# Fitting a nanobody to the helical face of TusA

The site on the sulfurtransferase TusA posed a problem of mixed chemistry. Its helices and an adjoining loop presented proline, valine, isoleucine and phenylalanine close beside lysine, arginine and aspartate. A binder had to cover the nonpolar surface without leaving charged groups cut off from water and short of partners. All structures and binding effects described here were predicted by computation, not measured.

The target sequence was: MEREIGKPDLEFDARGMKCPMPVIKARKYLDQLKTGQILLILADDPGAKKDFPAFCSQTGHELIASQEENGVFKFYIRKR

The starting nanobody (VHH) was: QVQLVESGGGLVQPGGSLRLSCAASGRTSEYSVTNWVRQPPGKGLEWVSGILEIDGFTTYADSVEGRFTIIRDNDKKMVYLQMTSLKTEDTAVYYCAKGGSLYGSGSYDYEGQGTQVTVSS

Residues are numbered sequentially along each chain, not by an antibody scheme. Each variant was made from the parent sequence, meaning the best design up to that point, and compared with it.

In the starting model, the binder's V33 lay against target P20, and its L52 against target I24. Around the second binding loop, CDR2, D55 formed a salt bridge with target R27, F57 rested on target R27, F55, Q58 and T59, and the backbone of T58 hydrogen-bonded to target Q58. In CDR3, S101 touched target C19 and, like S105, hydrogen-bonded to target D51. The binder's Y103 covered target D51, A54, F55 and Q58, with a hydrogen bond to the last.

## The surface around target P20 and I24

The V33E+T58L+S101V variant was predicted to lose much of its affinity. It could not be placed reliably on the target, so only the old contacts offered clues. Glutamate would have brought a charge against the nonpolar ring of target P20, and valine lacked the hydroxyl that the binder's S101 could offer target D51. Either could have been costly, and the starting design remained the parent sequence.

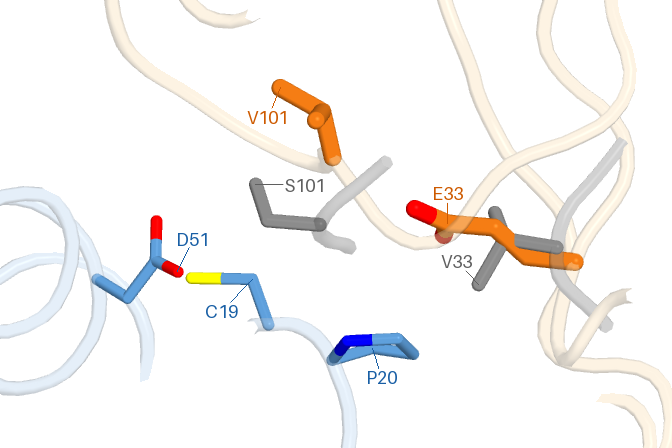
S101V and V33E overlaid on the earlier pose near target C19, P20 and D51, with old side chains gray, new ones orange and target residues blue. These views use one predicted model apiece and draw its polar contacts as dashes; the text counts only contacts that most of the models share.

Following V33T+D55F+L102F, the modelled complex was more stable. T33, similar in shape to valine, stayed on target P20. The binder's new F55 traded the salt bridge for packing against target I24 and R27. Where L102 had only grazed target P20, V23 and I24, F102 settled against V23, D51 and A54 and made a backbone hydrogen bond to D51.

Nearby, the binder's L52 reached target P20 and its I54 reached target I24. Its Y103 gained target K50 but gave up packing on D51 and F55 and the hydrogen bond to Q58. Broader nonpolar coverage plausibly outweighed these losses, although no single substitution could be credited. All three were carried forward.

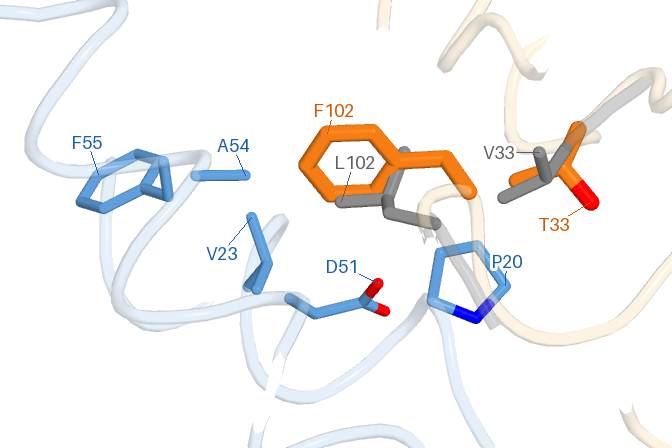
L102F and V33T beside target P20, V23, D51, A54 and F55, with the old binder overlaid on the new pose.

Applied to this parent sequence, F55L+G100H+Y103W strongly disfavored predicted binding, and no dependable pose emerged. Leucine offered less surface to target I24 and R27, histidine added bulk where glycine had skimmed target C19 and P20, and tryptophan enlarged the ring lying against target K50 and A54. Lost packing and crowding were both possible causes.

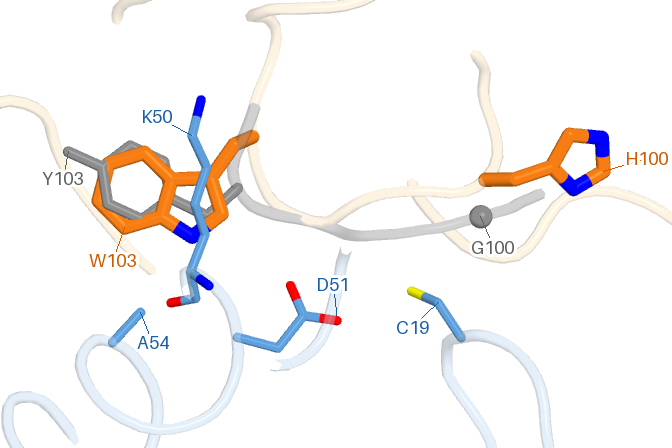
Y103W and G100H with target C19, K50, D51 and A54.

According to the structural model, Y31I+F55V+S101T greatly decreased binding, leaving the binder's position uncertain. The binder's Y31, in CDR1, and F55 had both lain on target I24, and shorter, branched side chains may not have reached it as well. Threonine kept a hydroxyl for target D51 but added a methyl group beside it.

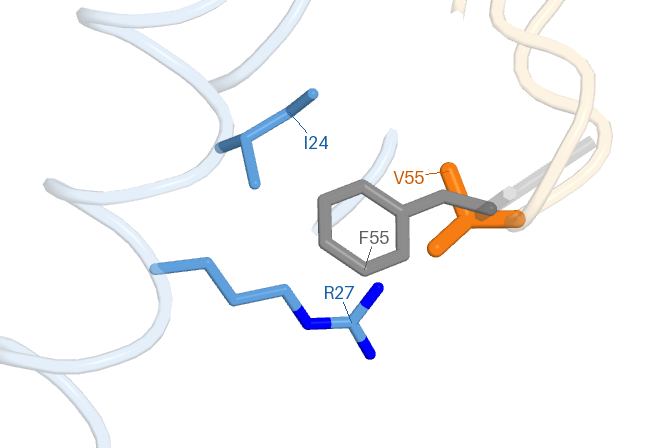
F55V overlaid on the earlier pose, next to target I24 and R27.

## CDR3 and the target loop around C19

G104Y probably impaired binding severely. The binder's G104 had made no lasting contact, so the loss of a well-defined pose could not be traced to a broken interaction at that position. Glycine permits backbone angles that other residues resist, and CDR3 may have needed that freedom or lacked room for a ring.

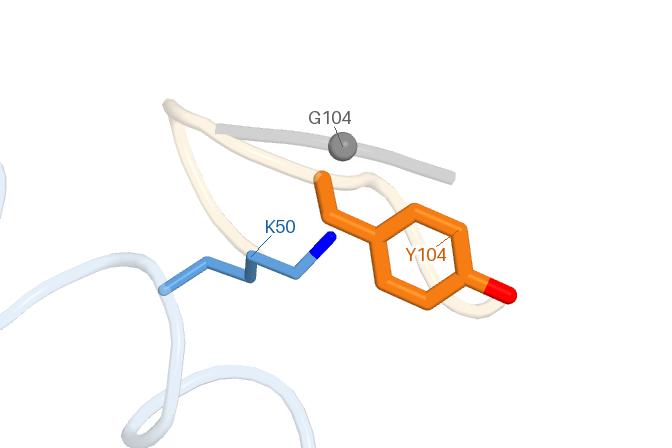
G104Y with target K50.

The S101H variant lost a great deal of predicted affinity. The binder's serine had hydrogen-bonded to target D51, whereas the histidine variant found no convincing placement. In this parent sequence, the larger imidazole ring apparently could not stand in for the small hydroxyl.

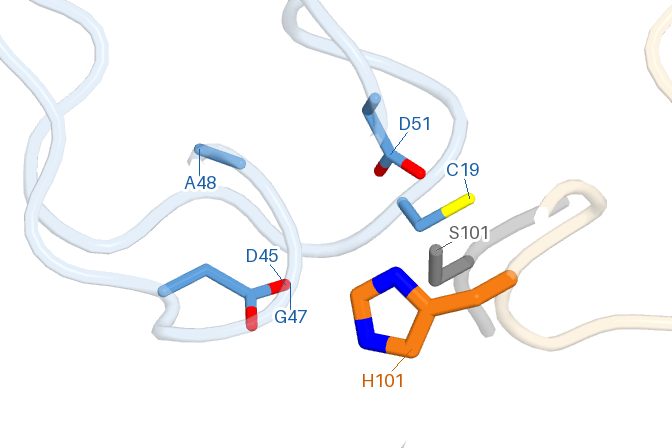
S101H among target C19, D45, G47, A48 and D51.

Following T59V+G100K+S101H, the computed complex was more stable. The pose shifted, and H101 lay against target K18 and hydrogen-bonded to the backbone of C19, in place of serine's bond to D51. V59 brushed target K50, D51 and A54, where threonine had brushed only A54, and K100 touched target C19 and P20 as lightly as glycine had. The binder's F55 and F57 both gained target V23, and F57 also gained target D51 while leaving target T59. Its I54 came off target I24, and its F102 off target V23.

S101H had been damaging alone, so its effect evidently depended on T59V, G100K or both. They may have favored a pose in which histidine had a partner, although their own faint contacts did not show how. This variant became the parent sequence.

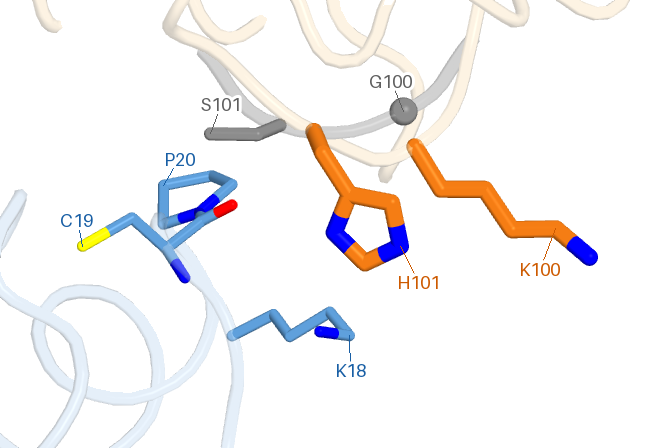
S101H and G100K near target K18, C19 and P20, with the old binder overlaid on the new pose.

Applied to the new parent sequence, T58L+K100Y+F102Y was predicted to disfavor binding heavily, and it gave no trustworthy pose. The binder's T58 had held target Q58 through both backbone and side chain, and leucine had no hydroxyl to contribute. F102 had rested on target P20 with a backbone-to-backbone hydrogen bond to C19, a close fit that either new tyrosine might have disturbed.

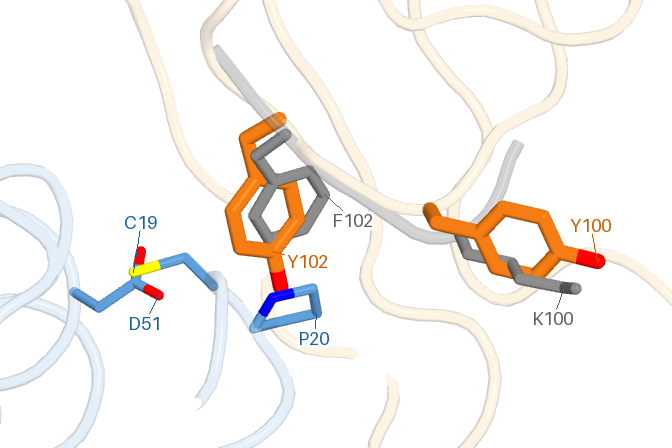
F102Y and K100Y overlaid on the earlier pose, with target C19, P20 and D51.

## Along the target helix from G47 to Q58

In the structural model, G56V increased binding to the target. Valine at this CDR2 position only skimmed target Q58, as glycine had, and the binder's L52 lost its packing on target P20. The contacts therefore did not explain the gain. Valine may have restricted the loop's flexibility, but that was only an inference. The substitution was kept in the parent sequence.

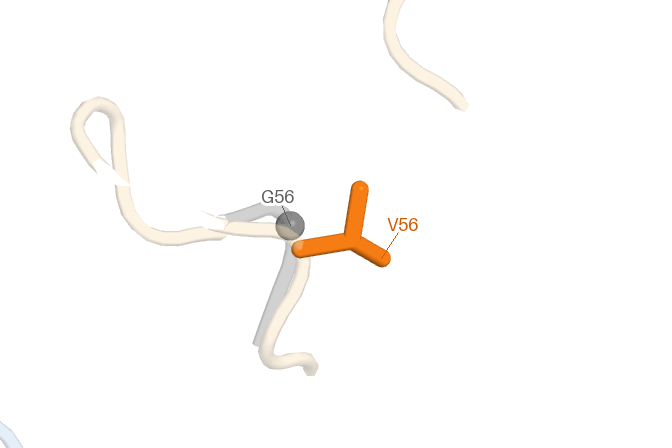
G56V, with no target residue near enough to be drawn.

Y103W was expected to impair binding severely. In the parent sequence, Y103 nestled among target C19, G47, K50 and D51 and hydrogen-bonded to D51, whereas tryptophan made no persistent contact. Because this substitution came alone, it showed that an aromatic ring was not sufficient here. The indole was probably too broad for the space, and it lacked tyrosine's hydroxyl, a good partner for a carboxylate.

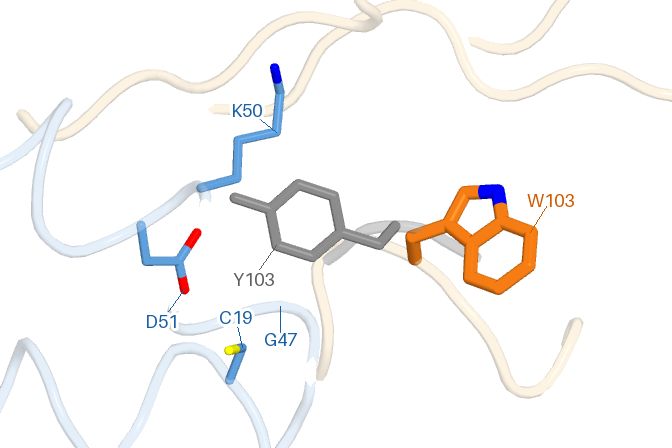
Y103W with target C19, G47, K50 and D51.

The V59L variant suffered a large loss of predicted affinity. Valine had just reached target D51 and A54, while leucine pressed against D51. The binder's L52 also regained target P20, and its F102 gained packing on target C19, so added contact did not mean a better design. One possible reading was that the longer hydrocarbon crowded the aspartate and shielded it from water without offering a hydrogen bond.

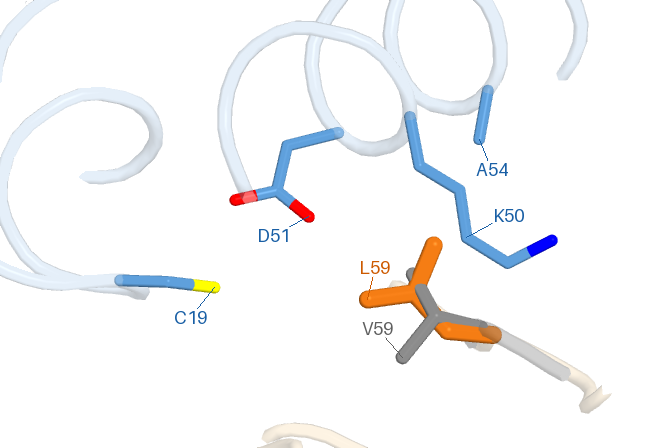
V59L beside target C19, K50, D51 and A54.

Following Y31H+F55D+S105V, the modelled complex was far less stable. The binder's Y31 had covered target M21 and I24, but histidine kept only M21. Its F55 had covered target I24 and R27, but aspartate kept only R27, without recovering the starting design's salt bridge. Position 105 made no sustained contact in either form. Uncovering the hydrophobic I24 seemed the likeliest cause.

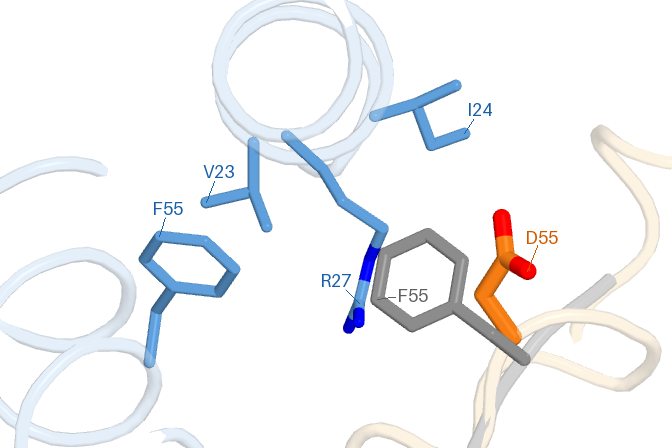
The binder's F55D with target V23, I24, R27 and F55.

Introduced into the parent sequence, T58H+K100V+Y103K strongly disfavored computed binding. H58 preserved the hydrogen bonds to target Q58 and also leaned on it, while the binder's F57 lost that residue. V100 only grazed target P20. The clearest change was at position 103, where lysine held none of tyrosine's contacts. A positive charge might seem suited to target D51, but a flexible chain apparently could not replace the fitted ring.

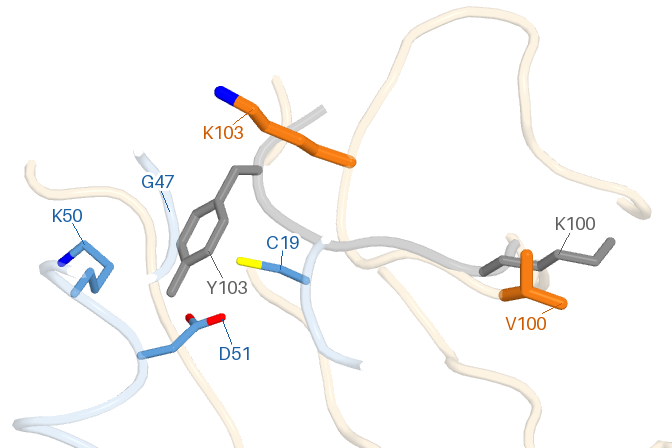
Y103K and K100V near target C19, G47, K50 and D51.

## CDR2 and its neighbors across the target helices

According to the model, F57N+T58Y+F102K sharply decreased binding, and no reliable arrangement was found. The binder's F57 had bridged the helices, touching target V23 on one and D51, A54, F55 and Q58 on the other. Small, polar asparagine was poorly suited to that role. The variant also replaced the threonine bonded to target Q58 and put a charge where F102 had covered target P20, so the causes could not be separated.

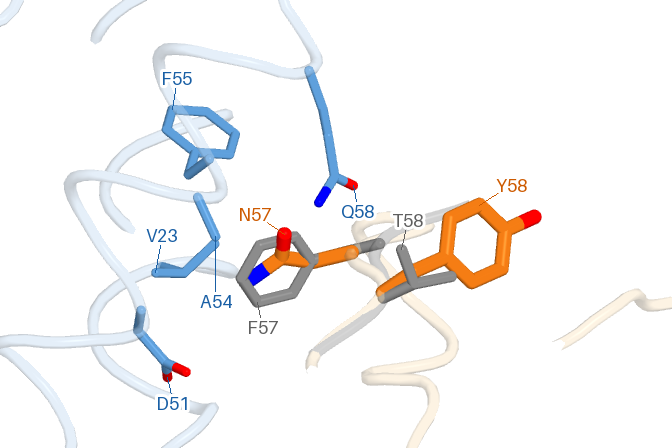
F57N and T58Y overlaid on the earlier pose, with target V23, D51, A54, F55 and Q58.

F57E+T58S+H101F probably did serious harm to binding, and the model settled on no clear pose. In the old arrangement, glutamate would have faced both nonpolar surface and the like charge of target D51. Phenylalanine at binder position 101 lacked the ring nitrogens with which histidine could bond to the backbone of target C19. Serine at least retained a hydroxyl for target Q58.

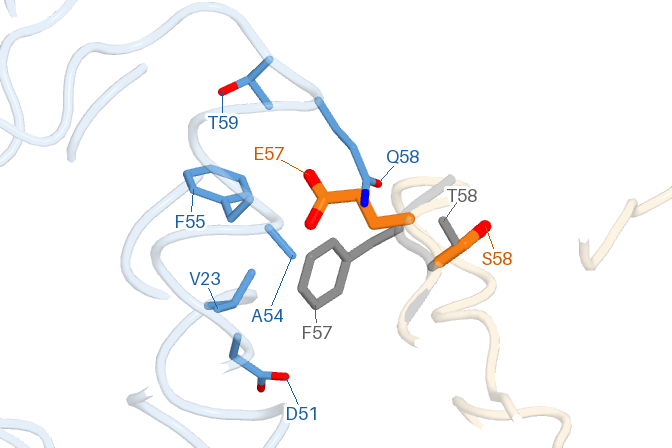
F57E and T58S overlaid on the earlier pose, near target V23, D51, A54, F55, Q58 and T59.

The F57H+T58L+Y103K variant was computed to have far lower affinity. H57 retained most of phenylalanine's neighbors and hydrogen-bonded to target D51, though it lost Q58. L58 lay against target Q58 and kept the backbone hydrogen bond, but not the side-chain one. K103 again failed to engage the target.

Elsewhere, the binder's Y31 left target I24 and its H101 lost the bond to target C19. New packing of I54 on target I24 and F102 on target D51 evidently did not compensate. Amid these changes, the effect of histidine at position 57 could not be judged alone.

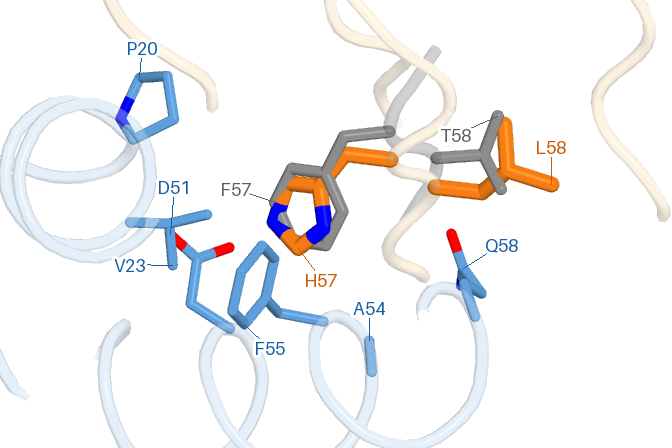
F57H and T58L with target P20, V23, D51, A54, F55 and Q58.

Following Y31F+T33A+Y103W, the predicted complex was much less stable and its geometry was unresolved. Y31F removed a hydroxyl from the ring on target M21 and I24, and T33A shortened the side chain on target P20. Y103W had already been very damaging alone in this parent sequence, so the result said little about the other two.

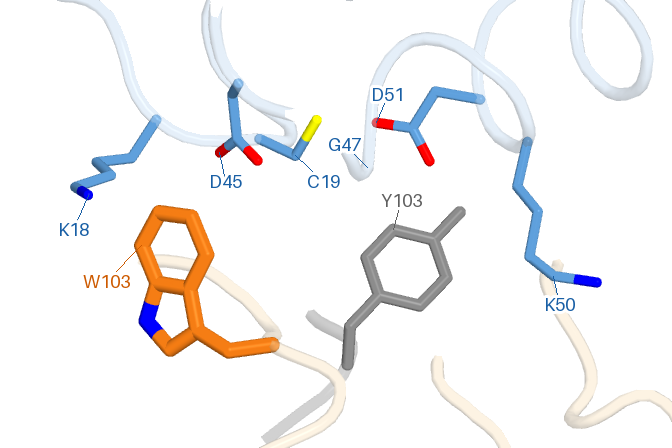
Y103W overlaid on the earlier pose, among target K18, C19, D45, G47, K50 and D51.

Applied alone to the parent sequence, F57R strongly disfavored predicted binding, leaving no credible pose. Arginine could in principle have paired with target D51, but phenylalanine had also covered target V23, A54, F55 and Q58. The result suggested that this largely nonpolar patch suited a neutral ring much better than a long, charged chain.

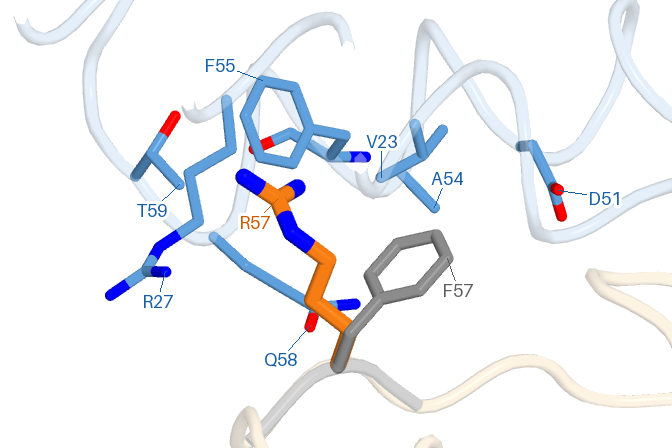
F57R overlaid on the earlier pose, with target V23, R27, D51, A54, F55, Q58 and T59.

The structural model indicated that I54W+T58S+F102T greatly decreased binding, and it could not position the variant with confidence. Tryptophan added bulk where the binder's I54 had scarcely reached target I24, serine removed a methyl group beside target Q58, and threonine replaced the ring on target P20. Aromatic rings pack well against proline, so that loss may have contributed.

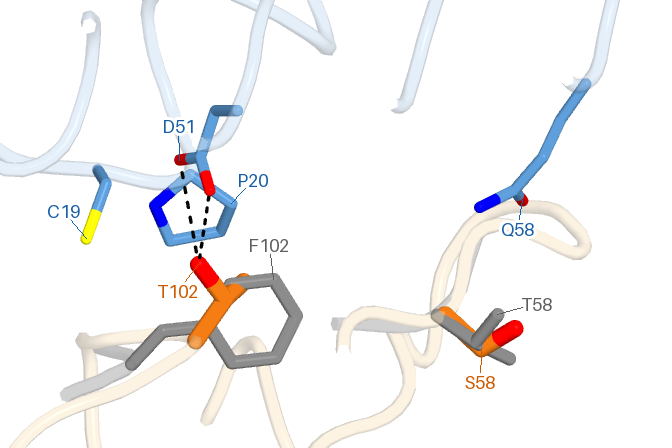
F102T and T58S with target C19, P20, D51 and Q58.

## The interface as a whole

The best design overall carried V33T+D55F+G56V+T59V+G100K+S101H+L102F and was predicted to bind far better than the starting nanobody, with a confidently modelled interface.

Its sequence was: QVQLVESGGGLVQPGGSLRLSCAASGRTSEYSTTNWVRQPPGKGLEWVSGILEIFVFTVYADSVEGRFTIIRDNDKKMVYLQMTSLKTEDTAVYYCAKGKHFYGSGSYDYEGQGTQVTVSS

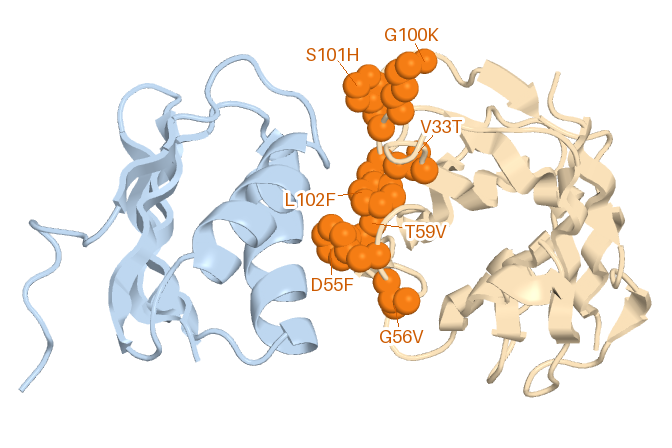
The whole final complex, with the target pale blue, the binder pale orange and the side chains that differ from the start as orange spheres.

The predictions favored aromatic coverage of the target's nonpolar surface. The clearest cases were the binder's F57, spanning the helices, and Y103, fitted beside target C19 and bonded to D51, since single substitutions at each were very costly. With less direct support, they favored the binder's Y31, L52 and F55 around target I24, and its compact T33 and aromatic F102 on target P20.

Polar partners completed the favored interface. The binder's T58 hydrogen-bonded to target Q58, and its H101 to the backbone of target C19, although that histidine was favored only once V59 and K100 accompanied it. Target K50 made a hydrogen bond with the backbone of the binder's Y60 and a salt bridge with its D62, neither of which was varied. Valine was preferred to glycine at binder position 56 despite having little contact.

The predictions argued against charge at binder position 57, tryptophan or lysine at 103, leucine in place of valine at 59, tyrosine in place of glycine at 104, and combinations that took the aromatic rings off target I24. Overall, they favored rings of a fitting size on the hydrophobic patches, with polar partners for the charged and hydrogen-bonding groups beside them.